# Shaping a nanobody against a carboxymuconolactone decarboxylase family protein

The target was a carboxymuconolactone decarboxylase family protein from an Alphaproteobacteria bacterium, possibly a single domain of it.

Target sequence: MNRWLLTKLLEWGKTQIGDVNMDYAYHLRDVAPSRLWRFSMIKVVEGNRKFTPADAYHTAGMAAAMVEDCGPCVQIHVNLALKDGVGADVLRALAARQLDKVPPHVALAFRYGEAVSRGEMADDMRDAIRKLWGEKGLIELAFVIATARFYPGLKRGLGFAHTCERVVVNDRVTPTAKVA

The binder was a 125-residue nanobody, numbered sequentially along its chain rather than by an antibody scheme.

Starting sequence: QVQLVESGGGSVQAGGSLRLSCAASGNISDFFAMGWFRQGPGKEREGVASILIKVGLTYYTDSVKGRFTISQDNAKNTIYLQMNSLKPEDTAMYFCAGTKDPRVSTRYVSDLDYWGRGTQVTVSS

Computed backbone of the complex, before any changes:
């Protein structure tokens, strides 16, 4: 794969997800460019949001990134949520794990993202999600959680991991809650 | 077209209670969410409480938590807002609203497709 073309792909990606650490992706460009090209297809696998509200959808991914303790990953989910119209107040509350301060469907999505990412029992949460958004909505959330967890795992394997201590929401720095 | 009709508004002294009702002309189980919004003098309409009809989960704005309770009665196709420990700042026109669209957050006026005409609540000091 052409290094110049991959560089353009990465620079375009930065315009979409914001100013987050992408050193591992540039490393892949230099050492294993075919891996970087295949890696770019994860967004295709994730699919588009069609059946769930934006706040629940991005919350599930954000929760997964927080469980994985990946600061840049959490920041990406926050940036994409803002672009999709999710309120900054909701995102700040989620970063602090203040689930009593968010709508109940958002709190449900957060707990679901946490439980799935930890391998915990999620049966009651899946049942509620099915009642709210159907099986297609459940599948949508499951995929965003799975793809959200791909990046931290890869970064840890390559030695590019960064812990999650804070996130920026509309120029306000918010400490992130520690996950046990 | 489902119509929403509020009732139970009125005047009450601070510390008092009121119970608002919102009767739907159709089956409320067809809704994703229903809720209450209020608009005070010279203010924008704001969300007060909402309920996800299919699962019974509730949400309250911070200023009413612990004082207001939203509930549903599917047999009567009605939602309620029990308002306790009322304060003068609760004075507003209260609107019942709902949506059948499961893809919206239900926090914003633009998320709701069905609106009642409102009922006035006045709390005197």
């Amino acid at each position: 794969m052409n290094r110049w073309l991959l560089t353009k792909l990465l620079e375009w990606g930065k315009t979409q997800i914001g100013d987050v650490n992408m050193d591992y992706a540039y490393h892949l460009r230099d050492v294993a460019p075919s891996r970087l090209w295949r890696f770019s297809m994860i967004k295709v696998v994730e699919g588009n949001r069609k059946f769930t509200p934006a706040d629940a959808y991005h919350t599930a991914g954000m929760a997964a990134a927080m469980v994985e303790d990946c600061g840049p990953c959490v920041q990406i989910h926050v940036n994409l949520a803002l672009k999709d119209g999710v309120g900054a107040d909701v995102l700040r509350a989620l970063a602090a794990r203040q689930l009593d301060k968010v709508p109940p469907h958002v709190a449900l999505a957060f707990r679901y993202g946490e439980a799935v990412s930890r391998g915990e029992m999620a049966d009651d949460m899946r049942d509620a999600i099915r009642k709210l958004w159907g099986e297609k909505g459940l599948i949508e959330l499951a995929f965003v959680i799975a793809t959200a967890r791909f990046y931290p795992g890869l970064k840890r394997g390559l030695g590019f991991a960064h812990t999650c201590e804070r996130v920026v929401v509309n120029d306000r720095v918010t400490p992130t809650a520690k996950v046990a | 077209q489902v119509q929403l009709v509020e009732s139970g508004g009125g005047s009450v002294q601070a510390g008092g209670s009121l119970r608002l009702s919102c009767a739907a002309s159709g089956n409320i189980s067809d809704f994703f969410a229903m809720g209450w919004f209020r608009q005070g003098p010279g203010k924008e309409r704001e969300g007060v409480a909402s309920i996800l009809i299919k699962v019974g989960l509730t949400y309250y704005t911070d200023s009413v938590k612990g004082r207001f309770t939203i509930s549903q009665d599917n047999a009567k196709n009605t939602i309620y807002l029990q308002m306790n420990s009322l304060k003068p700042e609760d004075t507003a026109m209260y609107f019942c609203a709902g949506t059948k669209d499961p893809r919206v957050s239900t926090r914003y006026v633009s998320d709701l497709d069905y609106w009642g005409r409102g009922t006035q609540v006045t709390v005197s000091s």

The target's site combined loops, including Lys50–Pro53 and Asp100–Pro103, with helical residues such as Asp89, Pro104, His105, Leu132 and Trp133. No binder was made or assayed; all structures and outcomes were computed.

Each trial altered the incumbent, the best design so far. The first incumbent had no reliably predicted position on the target.

## Trial 1: R107V

The binder's Arg107, in CDR3, had no assignable contacts and became valine. The variant's engagement with the target likely faded, and it was dropped. Its placement remained uncertain, so no contact explained the decline.

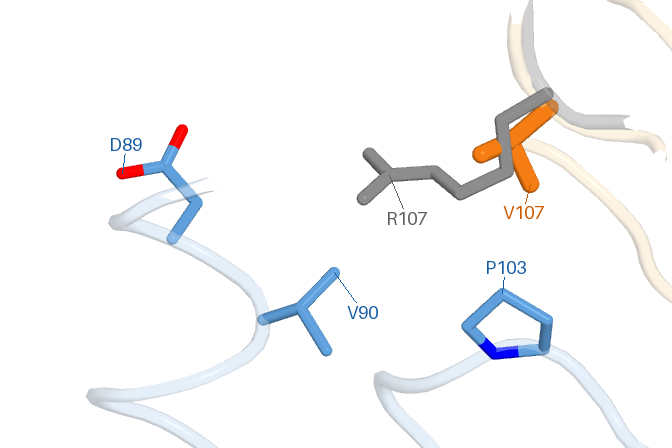
R107V near the target's Asp89, Val90 and Pro103, with the old side chain gray, the new one orange and target residues blue. Dashes in these pictures mark polar contacts in a single prediction; the text goes by what most predictions agree on, which may be fewer bonds.

## Trial 2: R107W and S110N

The binder's Arg107 became tryptophan and Ser110 became asparagine; neither CDR3 residue had known partners. For the complex, the pair was predicted to reduce affinity and was discarded. The binder still lacked a dependable position, and the replacements' effects could not be separated.

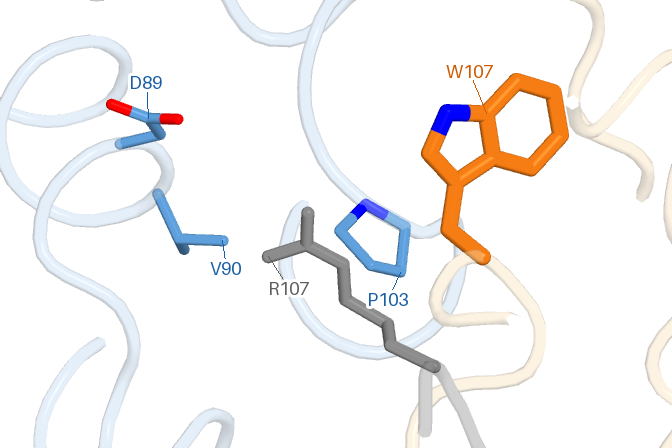
R107W with the target's Asp89, Val90 and Pro103.

## Trial 3: S105N

The binder's Ser105, also in CDR3 and without defined contacts, became asparagine. Relative to the incumbent, predicted binding persisted about unchanged. This polar exchange left the docking unresolved and was not kept.

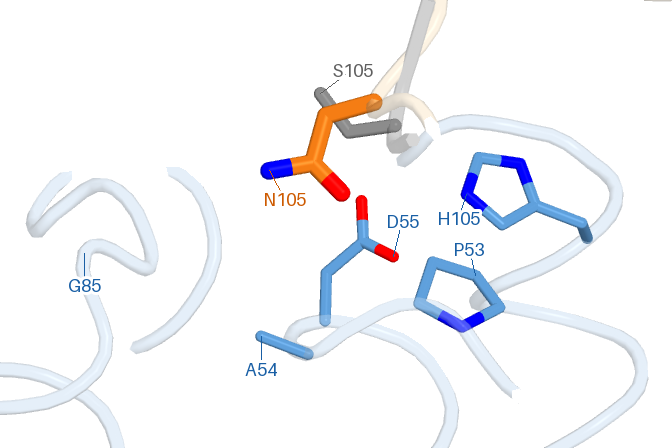
S105N with the target's Pro53, Ala54, Asp55, Gly85 and His105.

## Trial 4: V55E

In CDR2, the binder's Val55, whose partners were unknown, became negatively charged glutamate. Engagement with the target likely weakened, and the incumbent stayed. With neither design reliably placed, the cause was unclear.

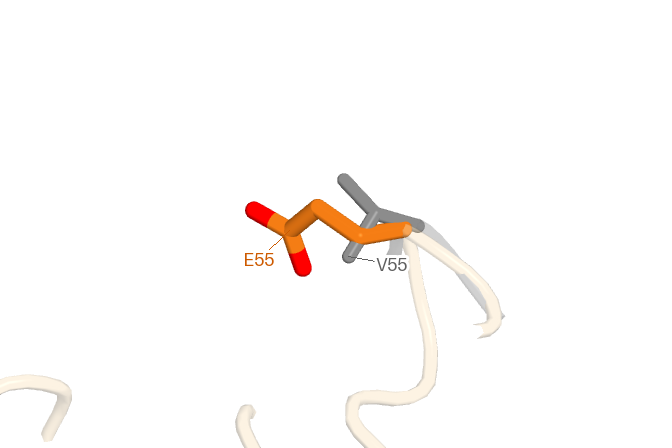
V55E, with the old binder laid onto the new pose and no target residue close enough to draw.

## Trial 5: V104S

The binder's Val104, in CDR3, had no established contacts and became serine. This was predicted to enhance affinity greatly, and the variant became the incumbent.

The binder now took a well-defined position, with Ser104 just brushing the target's Pro53 and His105. Such light contact hardly explained the gain. Perhaps the smaller, unbranched side chain let the loop settle against the target.

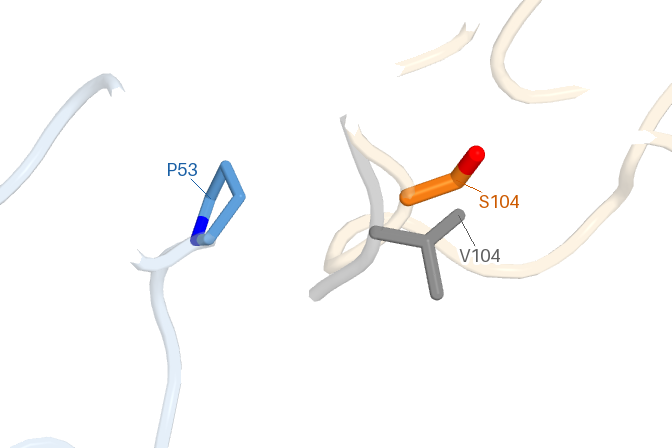
V104S beside the target's Pro53.

## Trial 6: S50R

The binder's Ser50, in CDR2, grazed the target's Pro104 and was replaced by arginine. Modelled binding deteriorated sharply, and the variant was rejected. The binder lost its defined position, possibly because a long, charged side chain had no room where serine had fitted.

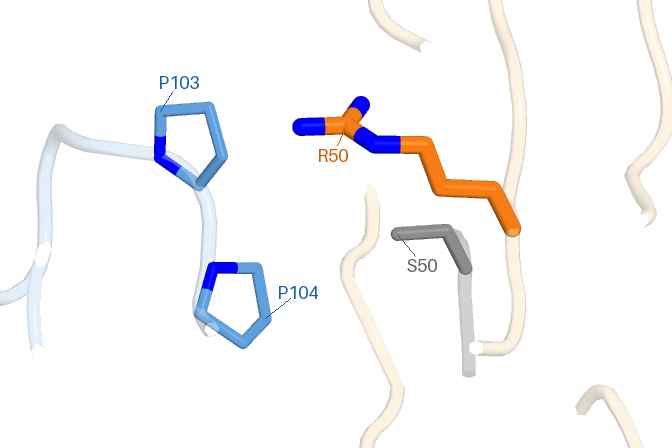
S50R with the target's Pro103 and Pro104.

## Trial 7: L52S

The binder's Leu52, in CDR2, rested against the target's Pro104, His105 and Leu132, and became serine. Engagement likely fell steeply, so leucine stayed. No trustworthy pose remained. Serine was probably too short and polar to cover this largely nonpolar patch.

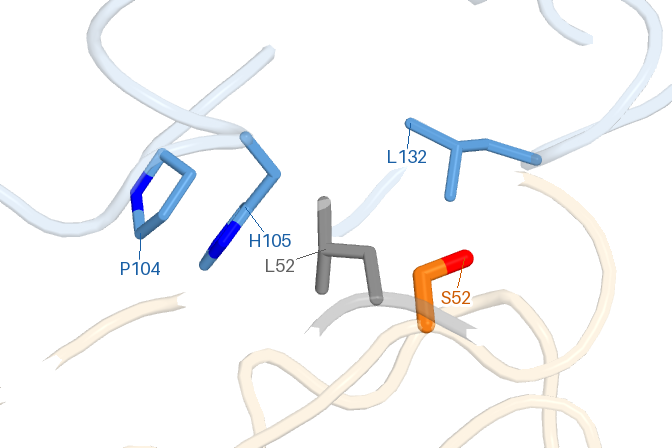
L52S with the target's Pro104, His105 and Leu132.

## Trial 8: T106S

The binder's Thr106, in CDR3, lightly touched the target's Pro103 and His105, and became serine. The replacement was predicted to reduce affinity greatly and was discarded.

Removing just a methyl group left the docking uncertain, which those faint contacts did not explain. Threonine's branching may have helped hold the loop's shape.

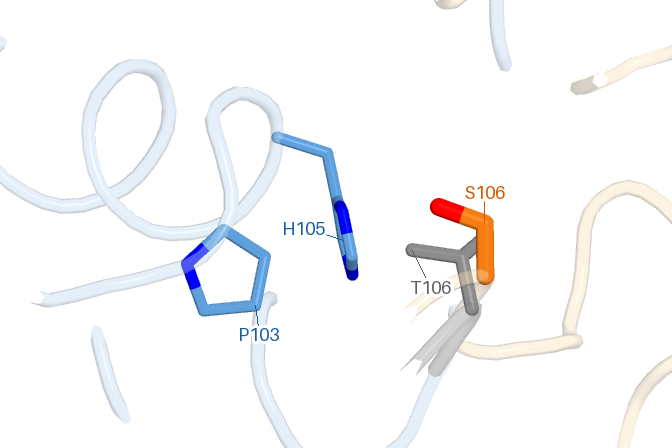
T106S with the target's Pro103 and His105.

## Trial 9: R103L

The binder's Arg103, in CDR3, became leucine. It had lain against the target's Lys50 and Pro53 and hydrogen-bonded to the Lys50 backbone, close to the like charge of the target's Arg49. Predicted binding improved, and the variant became the incumbent, retaining V104S.

Leu103 nestled against the target's Phe51, Thr52 and Pro53. Nonpolar packing and relief from charge repulsion apparently outweighed the lost hydrogen bond.

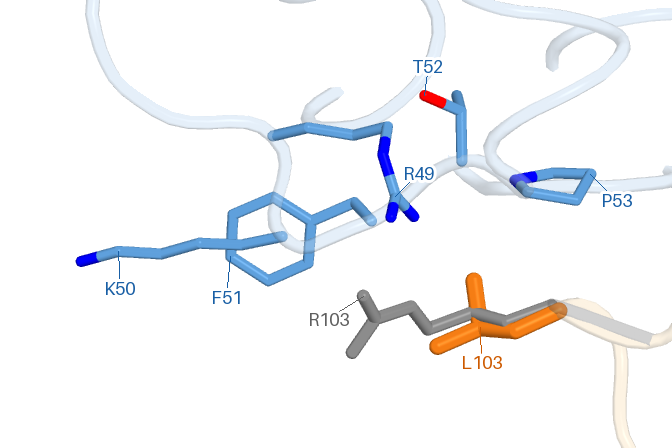
R103L with the target's Arg49, Lys50, Phe51, Thr52 and Pro53.

## Trial 10: F32L

The binder's Phe32, in CDR1, sat against the target's His105, Leu132 and Trp133, and became leucine. Engagement likely faded severely, and phenylalanine was retained. The binder could no longer be placed reliably, suggesting that this spot needed the flat ring's shape as well as its hydrophobicity.

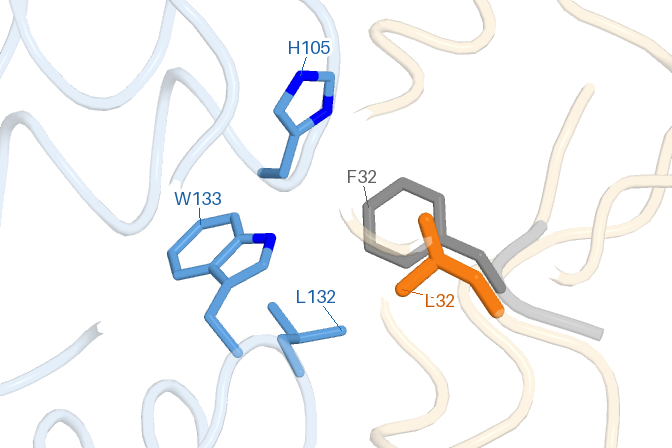
F32L with the target's His105, Leu132 and Trp133.

## Trial 11: F32L and V55R

The binder's Phe32, with the same partners, again became leucine. Its Val55, which now contacted the target's Ala128, Lys131 and Leu132, became arginine. The pair was predicted to lower affinity greatly and was dropped.

The pose was again uncertain. Since F32L alone had done the same, the trial showed only that Arg55 did not rescue it.

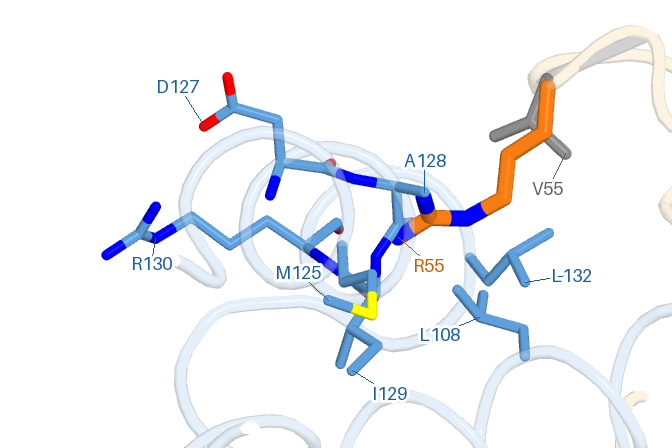
V55R, with the variant laid onto the earlier design's pose, near target residues including Leu108, Ala128 and Leu132.

## Trial 12: L103W

The binder's Leu103, lying along the target's Phe51, Thr52 and Pro53, became tryptophan. Computed binding deteriorated sharply, and the incumbent stood. No dependable placement survived. The rigid double ring was probably too bulky for a spot that had accommodated leucine and flexible arginine.

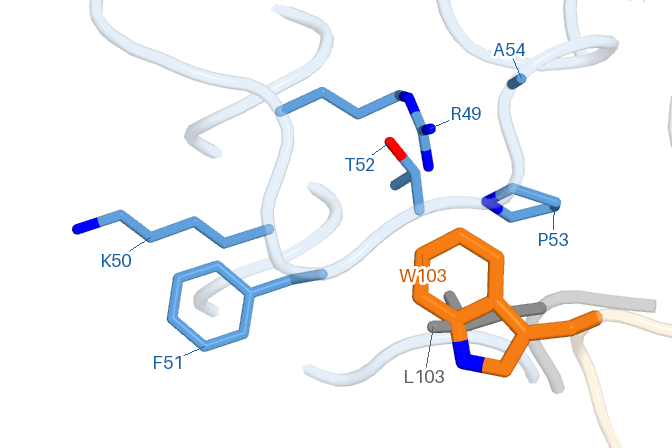
L103W with the target's loop from Arg49 to Ala54.

## Trial 13: L52Y and Y108G

The binder's Leu52, against the target's Pro104, His105 and Leu132, became tyrosine. Its Tyr108, in CDR3, skimmed the target's Gly87 and Asp89 and became glycine. Engagement likely weakened greatly, and neither replacement was kept.

Tyr52 kept leucine's partners and added a hydrogen bond to the target's His105, while Gly108 made no lasting contact. The binder's Phe32 lost the target's His105 and Trp133, and its Leu57 shifted from the target's Leu108 to Pro104. Tyrosine may have crowded the interface, or glycine loosened CDR3; the trial could not distinguish these.

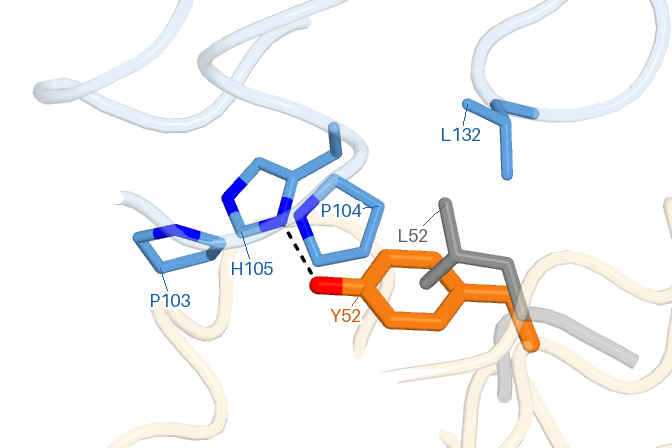
L52Y with the target's Pro103, Pro104, His105 and Leu132.

## Trial 14: L103Y and R107V

The binder's Leu103, against the target's Phe51–Pro53, became tyrosine, and its Arg107 became valine. That arginine had formed a salt bridge with the target's Asp89 and leaned on Val90 and Pro103. Together, the replacements were predicted to reduce affinity greatly and were rejected.

The docking became unreliable. Either could have been responsible: tyrosine brought bulk, as tryptophan had, and valine could not form the salt bridge.

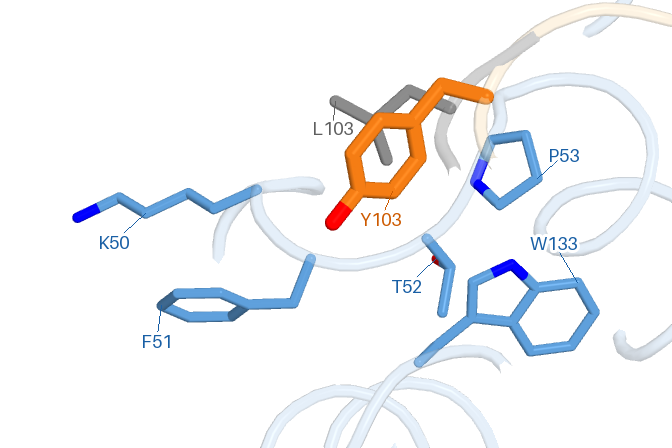
L103Y with the target's Lys50, Phe51, Thr52, Pro53 and Trp133.

## Trial 15: I53P and G56D

The binder's Ile53 became proline and Gly56 became aspartate; neither CDR2 residue had touched the target consistently. Predicted binding improved, and both joined V104S and R103L in the new incumbent.

The new residues made no steady contact either, and neither could be credited alone. Since proline restricts the backbone and glycine is unusually flexible, the pair may have steadied CDR2.

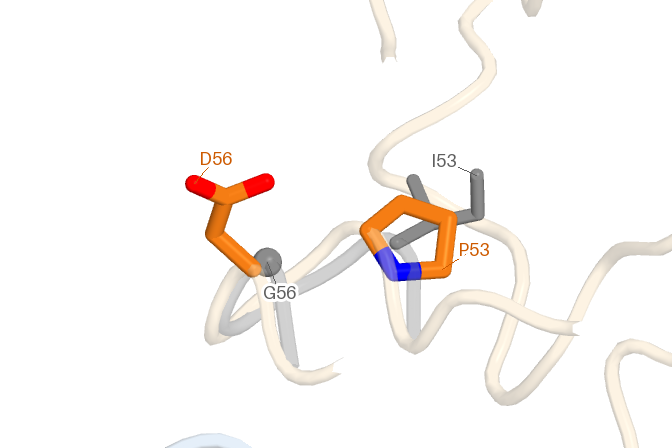
I53P and G56D, with no target residue close enough to draw.

## Trial 16: V55T

The binder's Val55, against the target's Ala128, Lys131 and Leu132, became threonine. Engagement likely faded, so valine stayed.

Thr55 kept the target's Ala128 and Leu132 but lost Lys131. Threonine resembles valine with a hydroxyl in place of a methyl, so the position seemed to prefer a nonpolar side chain, consistent with the earlier result for glutamate.

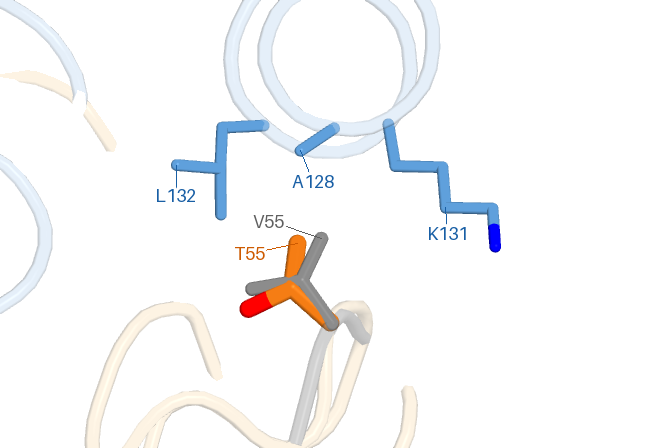
V55T with the target's Ala128, Lys131 and Leu132.

## Trial 17: F32W

The binder's Phe32, against the target's His105, Leu132 and Trp133, became tryptophan. This was predicted to reduce affinity greatly and was not adopted.

Trp32 kept those partners and hydrogen-bonded to the target's Leu132 backbone, while the binder's Ser105 gained a hydrogen bond to the target's Asp55. However, the binder's Leu57 and Tyr59 lost the target's Leu108 and Lys101, respectively. The larger ring may have tilted the binder, costing more packing than the new bonds repaid.

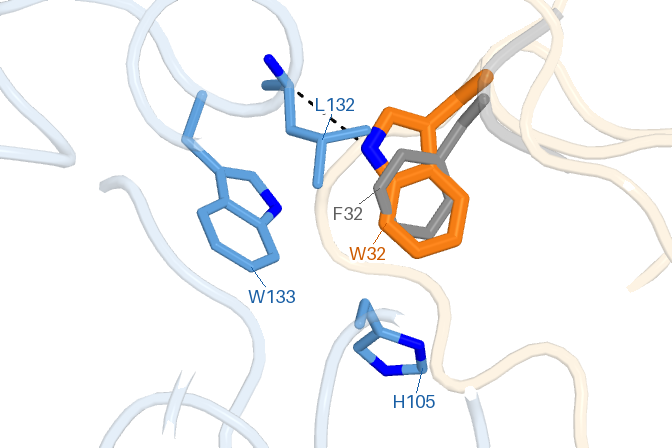
F32W with the target's His105, Leu132 and Trp133.

## The best design

The best design came from trial 15 and carried I53P, G56D, R103L and V104S. Its interface was confidently modelled, and its predicted binding was far better than the start's.

Final sequence: QVQLVESGGGSVQAGGSLRLSCAASGNISDFFAMGWFRQGPGKEREGVASILPKVDLTYYTDSVKGRFTISQDNAKNTIYLQMNSLKPEDTAMYFCAGTKDPLSSTRYVSDLDYWGRGTQVTVSS

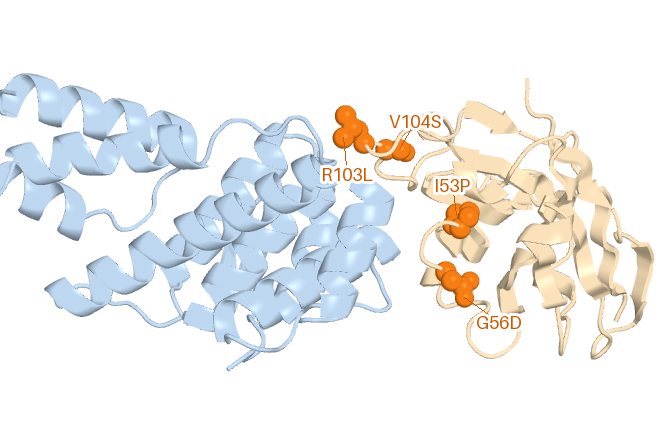
The final complex, with the target pale blue, the binder pale orange and side chains that differ from the start as orange spheres.

## What the predictions favored

The target appeared to want closely fitted nonpolar side chains around its Pro104, His105, Leu132 and Trp133, supplied by the binder's Phe32, Leu52 and Val55. Its Phe51–Pro53 loop favored a medium-sized, uncharged residue, the binder's Leu103.

Polar contacts accompanied this packing. The binder's Arg107 paired with the target's Asp89, and its Pro102 made a backbone hydrogen bond to the target's Trp133. The binder's framework residues Asp62 and Lys65 formed salt bridges with the target's Lys101 and Asp100, respectively. Its Lys54, Leu57 and Tyr59 added packing, though these and the framework positions were never varied.

Binder residues with little or no contact also mattered: the predictions favored serine at 50 and 104, threonine at 106, and Pro53 together with Asp56. They argued against leucine or tryptophan at 32, bulk at 50, serine at 52, polarity at 55, large aromatics at 103 and removing Arg107. Extra hydrogen bonds did not appear to repay disturbed packing.